# Nanobody replacements against the tail terminator

The target is the tail terminator, or possibly one domain of it: MIYQAQYEITDQDLPVSTLKPEAIQRFTEDVLQLGMVINGPVEDPTLIDFDGIPWLQIRAEVRDAGQLLGSVGARA

The starting nanobody, numbered sequentially along the chain: QVQLVESGGGLVQAGGSLRLSCAASGSISSINRMGWYRQAPGKQRELVAAIFSYGSLLYADSVKGRFTLSRDNAKNTVYLQMNSLKPEDTAVYYCNVLSSGGYWGQGTQVTVSS

A model of the two together, with the target as the first chain:
Amino acid sequence: MIYQAQYEITDQDLPVSTLKPEAIQRFTEDVLQLGMVINGPVEDPTLIDFDGIPWLQIRAEVRDAGQLLGSVGARA
Amino acid sequence: QVQLVESGGGLVQAGGSLRLSCAASGSISSINRMGWYRQAPGKQRELVAAIFSYGSLLYADSVKGRFTLSRDNAKNTVYLQMNSLKPEDTAVYYCNVLSSGGYWGQGTQVTVSS
């Protein structure tokens, strides 16, 4: 299932080549904390200007990590 | 452990709006992460949107731009504002903390008629 997140660029002096891998890492960690994992390639992050504030949008297919672990107690 | 109670569901026509509420029994400021989930009959429960204590928001692609997740610490409540509702949004909606031993309540039914 496809999920997306947007991460504000707080250090605008950094190049996009530094910011994109960092945003992908944050997305990866965020979905893992929800018991999920990325399922395939991450789409190239999109630069979005929202009211003059730059953001990076991350979009990827994600799946439930519980399928790898069987059942989690709260879900059983 | 924080207990969460969902409310605000109902019957609405397609294109309509609903606001779901998730009231916490403890302080929501101590909750590191929280998600809204939905389950339609015969389907697996799926994450719709999540909010983290550090401010990140994550949405299912199918609801991005229509649903907005927010916190009100003064009311100890998390909201899911659902706009431009579609029949495929019909489900039981649950809020849950993603901590050890998380609990699922009864949920709140959302029914979107065409």

All structures and binding effects here are model predictions, and experiments might show something different.

## Step 1: F52R

What does arginine do at position 52 of the binder's CDR2? The predicted effect is strongly negative. F52 rests against the target's helical residues D30, Q33 and L34, whereas R52 yields no reliable binding pose. A flexible, charged chain is probably a poor substitute for a ring covering L34.

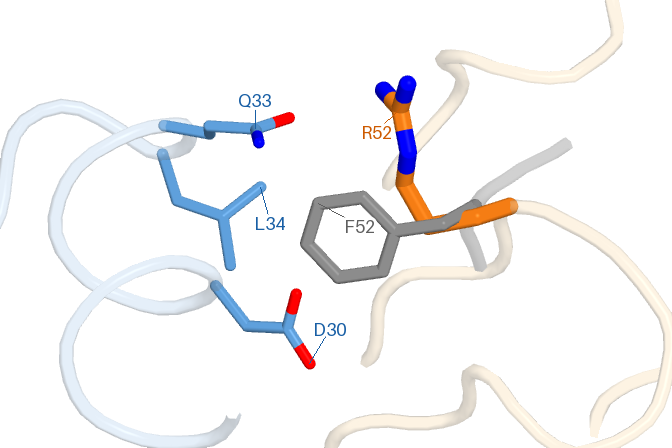
F52R is overlaid on the earlier pose near D30, Q33 and L34, with the old side chain gray, the new one orange and target residues blue. Throughout, dashed lines are the polar contacts of just the one model drawn; the text counts only contacts that most of the models share.

## Step 2: S56H+Y59P

How do histidine and proline fare together in CDR2? The pair is computed to be highly unfavorable, and the complex cannot be placed with confidence. S56 originally touches target Y7, while Y59 forms a backbone hydrogen bond with target Q4. Proline lacks an amide hydrogen and could disturb that pairing, but either replacement may be responsible.

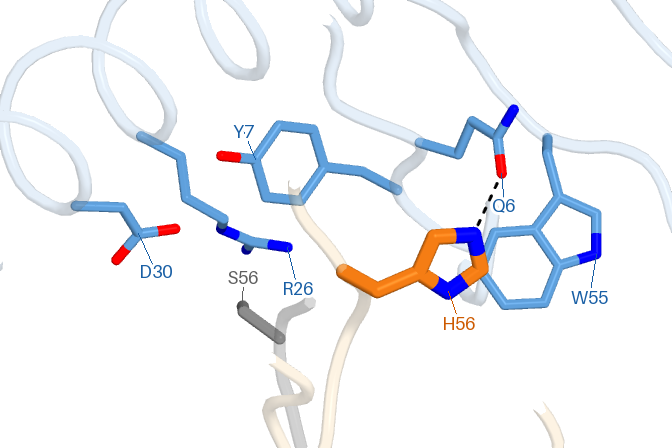
S56H is shown with target Q6, Y7, R26, D30 and W55.

## Step 3: Y59E

What happens with glutamate at binder position 59? The variant is predicted to bind worse. E59 keeps the backbone bond to target Q4 and adds packing and another hydrogen bond there, but binder D61 loses its own bond to Q4. The two acidic side chains may compete for one partner.

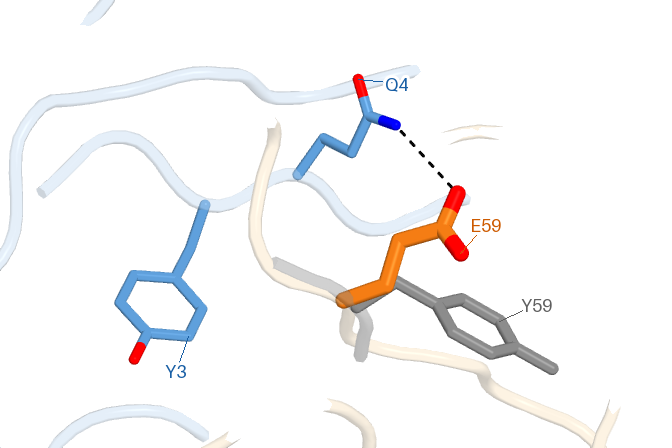
Y59E is shown with target Y3 and Q4.

## Step 4: S56V

Does valine at 56 change anything? The predicted effect is neutral, so serine stays. Both residues lie against target Y7, suggesting room for a small branched side chain.

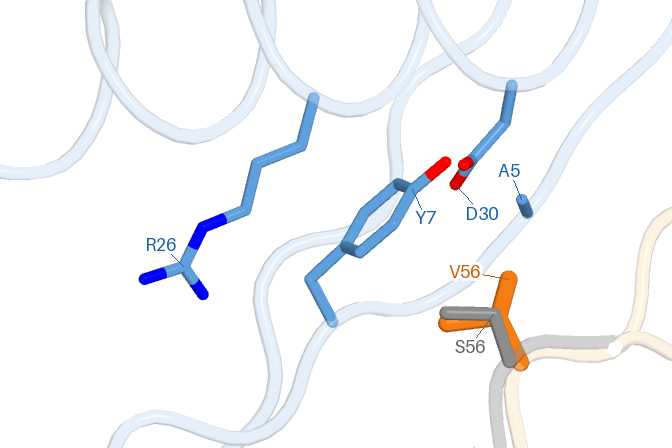
S56V is shown with target A5, Y7, R26 and D30.

## Step 5: S56Y+Y59V

What about tyrosine at 56 with valine at 59? This variant is predicted to bind much worse. No dependable pose remains to show what becomes of the contacts with target Y7 and Q4. Crowding at 56 is plausible, though this step cannot separate the two replacements.

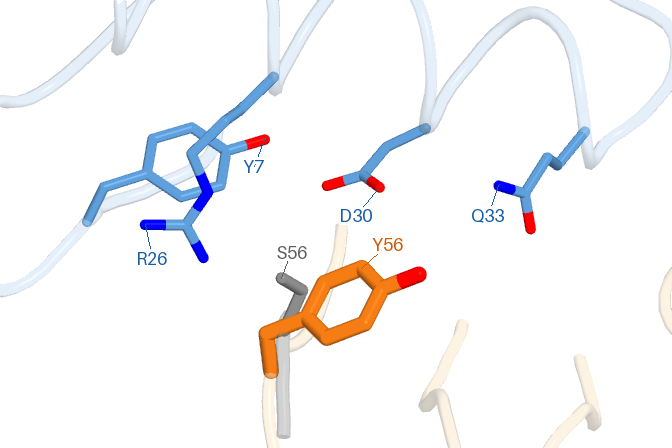
S56Y is overlaid on the earlier pose near target Y7, R26, D30 and Q33.

## Step 6: F52W

How does tryptophan compare with phenylalanine at 52? It is computed to be unfavorable. W52 still meets target D30 and L34 but no longer Q33. Binder A50 and L58 both lose target L34, and L58 trades F27 for A5. New hydrogen bonds link binder L57 and K64 to target Q6 and Q4, respectively. The larger ring seems to shift the binder toward the strand at the expense of helix packing.

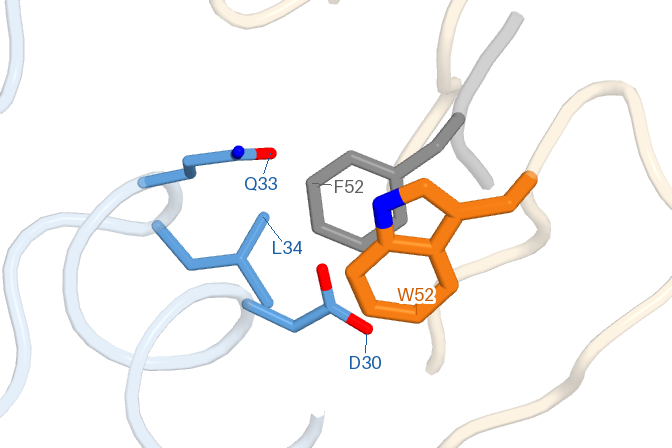
F52W is shown with target D30, Q33 and L34.

## Step 7: S56Y

What does tyrosine at 56 do alone? The predicted effect is sharply negative. Serine's contact with target Y7 gives way to an uncertain pose, perhaps because the ring is too bulky. This replacement could account for step 5 by itself, leaving the effect of Y59V unknown.

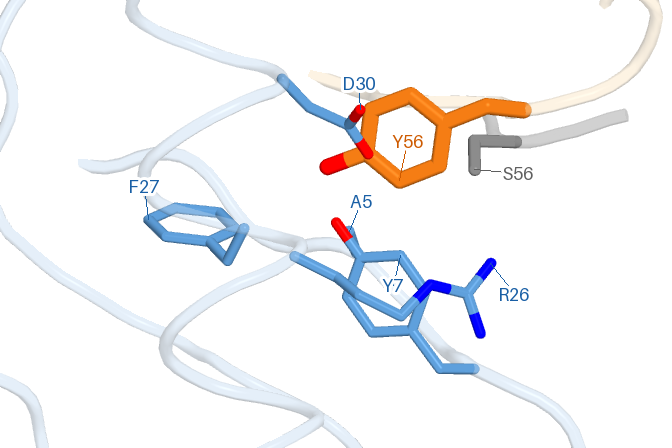
S56Y is overlaid on the earlier pose near target A5, Y7, R26, F27 and D30.

## Step 8: Y54D

How does aspartate fare at CDR2 position 54? It is computed to be very unfavorable. Y54 lies against target D30 and hydrogen bonds to it, while the variant has no convincing pose. Aspartate removes the ring and probably brings two negative charges together.

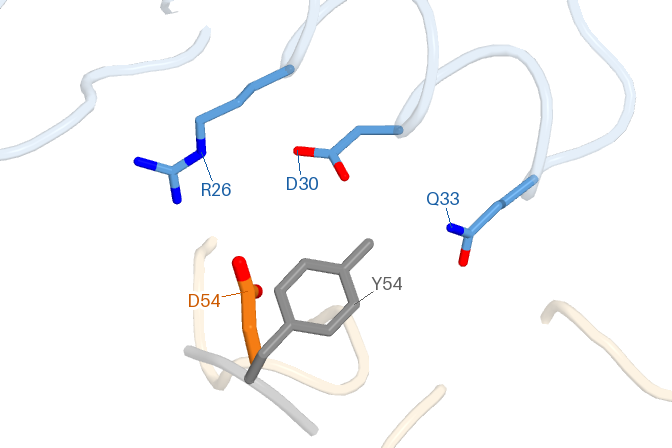
Y54D is overlaid on the earlier pose near target R26, D30 and Q33.

## Step 9: A50W+L58A

What follows from enlarging one CDR2 residue and shrinking another? The pair is predicted to bind far worse, with no settled pose. A50 touches target L34, and L58 nestles among Y3, F27 and L34. Tryptophan may crowd this hydrophobic patch, alanine may leave a cavity, or both.

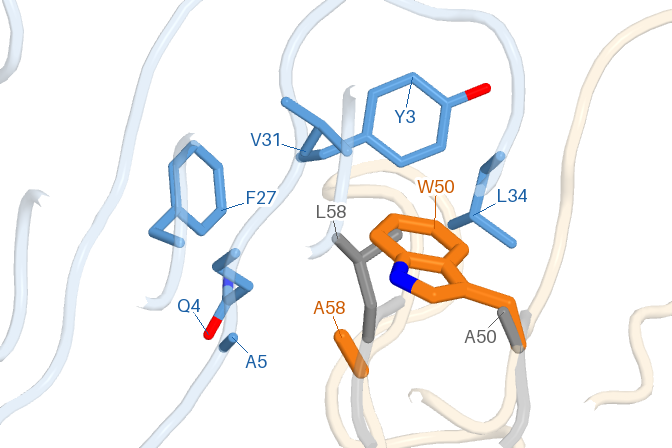
A50W+L58A is overlaid on the earlier pose near target Y3, Q4, A5, F27, V31 and L34.

## Step 10: Y54L

What does leucine do at 54? The predicted effect is negative. Tyrosine's packing and hydrogen bond with target D30 disappear, and L54 only grazes R26. Hydrophobic bulk alone apparently cannot replace a ring carrying a hydroxyl.

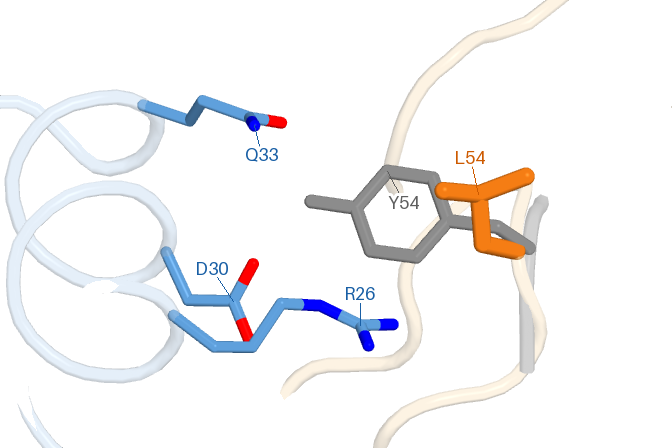
Y54L is shown with target R26, D30 and Q33.

## Step 11: L58I

Does moving the side-chain branch at 58 matter? The replacement is computed to be favorable and enters the working design. I58 keeps target Y3 but contacts D30 and V31 instead of F27 and L34. Branching nearer the backbone may fit the space between the target's strand and helix more closely.

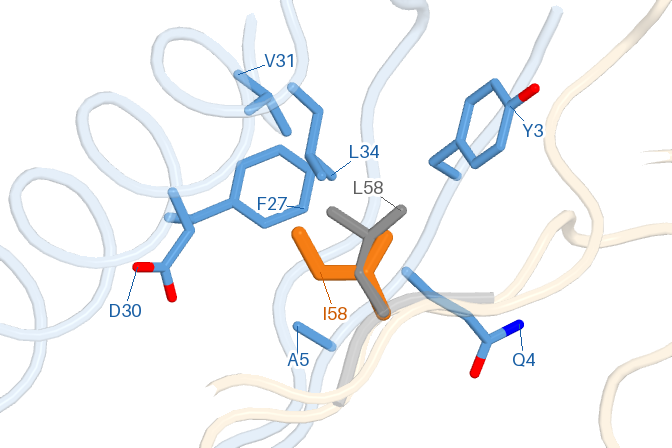
L58I is shown with target Y3, Q4, A5, F27, D30, V31 and L34.

## Step 12: S56T+L57Q

How do threonine and glutamine fare side by side in CDR2? The pair is predicted to bind better, and both are carried forward. In the I58 design, S56 hydrogen bonds to target R26 and D30; T56 leans on Y7 instead. Position 57 only brushes target Q4, A5 and Q6, before and after. These contacts do not clearly explain the gain, and neither replacement can be credited alone.

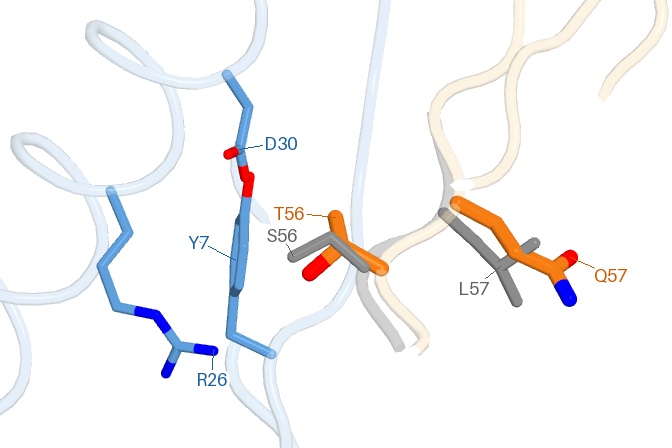
S56T+L57Q is shown with target Y7, R26 and D30.

## Step 13: T56K

What happens with lysine at 56? The variant is predicted to bind much worse than the working design. T56 sits against target Y7, but K56 gives no trustworthy pose. Its length, or its positive charge near target R26, may be at fault.

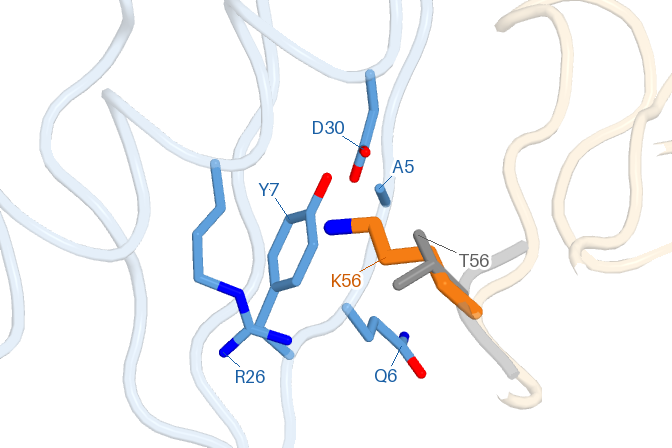
T56K is overlaid on the earlier pose near target A5, Q6, Y7, R26 and D30.

## Step 14: L98Y

What does tyrosine do at position 98 in CDR3? The predicted effect is positive, and Y98 joins the working design. L98 contacts target L34, whereas Y98 merely skims R75. Meanwhile binder I58 gains L34, and binder L47 loses target M36. The benefit may be indirect, since tyrosine itself makes so little contact.

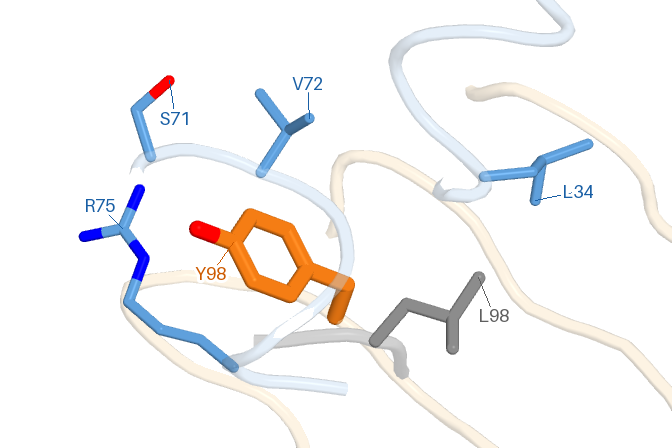
L98Y is shown with target L34, S71, V72 and R75.

## Step 15: N32Q

Does a longer amide at CDR1 position 32 matter? Predicted binding is essentially unchanged, so asparagine stays. N32 lightly touches target Q33, and Q32 has no lasting contact, suggesting a peripheral position. Binder I58 also loses target L34 without an evident cost, so that contact alone is unlikely to explain step 14.

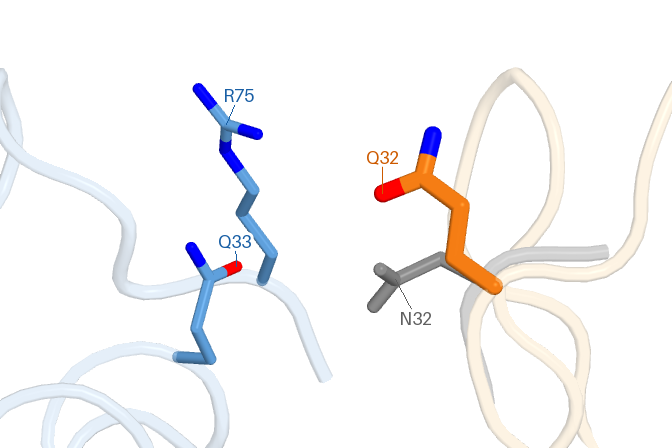
N32Q is shown with target Q33 and R75.

## Step 16: F52D+Y98L

What about aspartate at 52 with a return to leucine at 98? The combination is computed to be strongly unfavorable and has no reliable pose. It reverses step 14, which only lightly engages target R75, and replaces the ring covering D30, Q33 and L34 with an acid. Earlier designs accommodate L98, so F52D is the likelier main cause, though it is not tested alone.

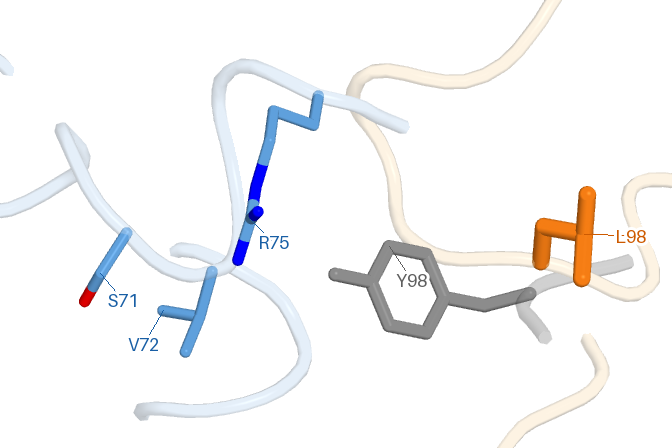
Y98L is overlaid on the earlier pose near target S71, V72 and R75.

## Step 17: F52S

How does serine fare at 52? It is predicted to bind far worse, and the pose becomes uncertain. Serine is probably too small to cover target D30, Q33 and L34. Its lack of charge suggests that losing the ring is costly in itself.

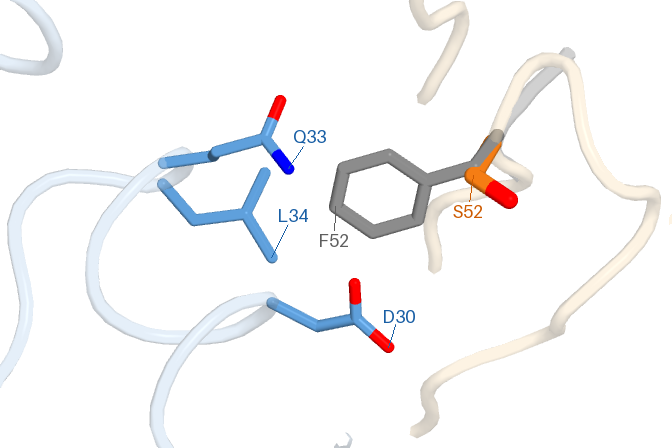
F52S is overlaid on the earlier pose near target D30, Q33 and L34.

## The final design and what this target wants

The best design carries S56T+L57Q+L58I+L98Y. It is predicted to bind far better than the start, with a confidently modelled interface.

Its sequence is: QVQLVESGGGLVQAGGSLRLSCAASGSISSINRMGWYRQAPGKQRELVAAIFSYGTQIYADSVKGRFTLSRDNAKNTVYLQMNSLKPEDTAVYYCNVYSSGGYWGQGTQVTVSS

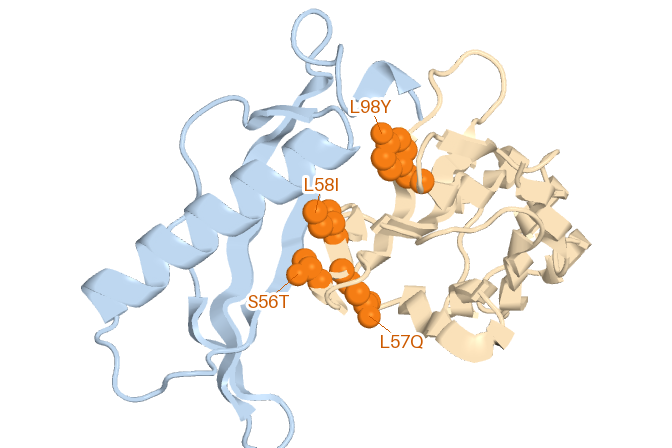
The whole final complex shows the target in pale blue, the binder in pale orange and the changed side chains as orange spheres.

Along the target's helix, the predictions favor phenylalanine at binder position 52, covering D30, Q33 and L34, and tyrosine at 54, hydrogen bonding to D30 and Q33. Isoleucine is preferred over leucine at 58, where it spans target Y3, D30 and L34. Binder R33 and A50 also pack around L34.

Along the target's first strand, binder L47, Y59 and D61 hydrogen bond through backbone atoms to Y3, Q4 and I2, respectively. D61 adds a hydrogen bond to target Q4 and a salt bridge to R59, while binder E46, A60 and K64 supply packing. Of these strand contacts only position 59 is varied, so their individual importance is largely untested.

The predictions also favor a compact side chain at 56 beside target Y7, with threonine improving the design in combination with Q57, and tyrosine over leucine at 98. They argue against replacing F52 or Y54 with the residues tried, against tyrosine or lysine at 56, against glutamate at 59, and against A50W+L58A. As Y59E and F52W show, new hydrogen bonds need not improve predicted binding when existing contacts are lost.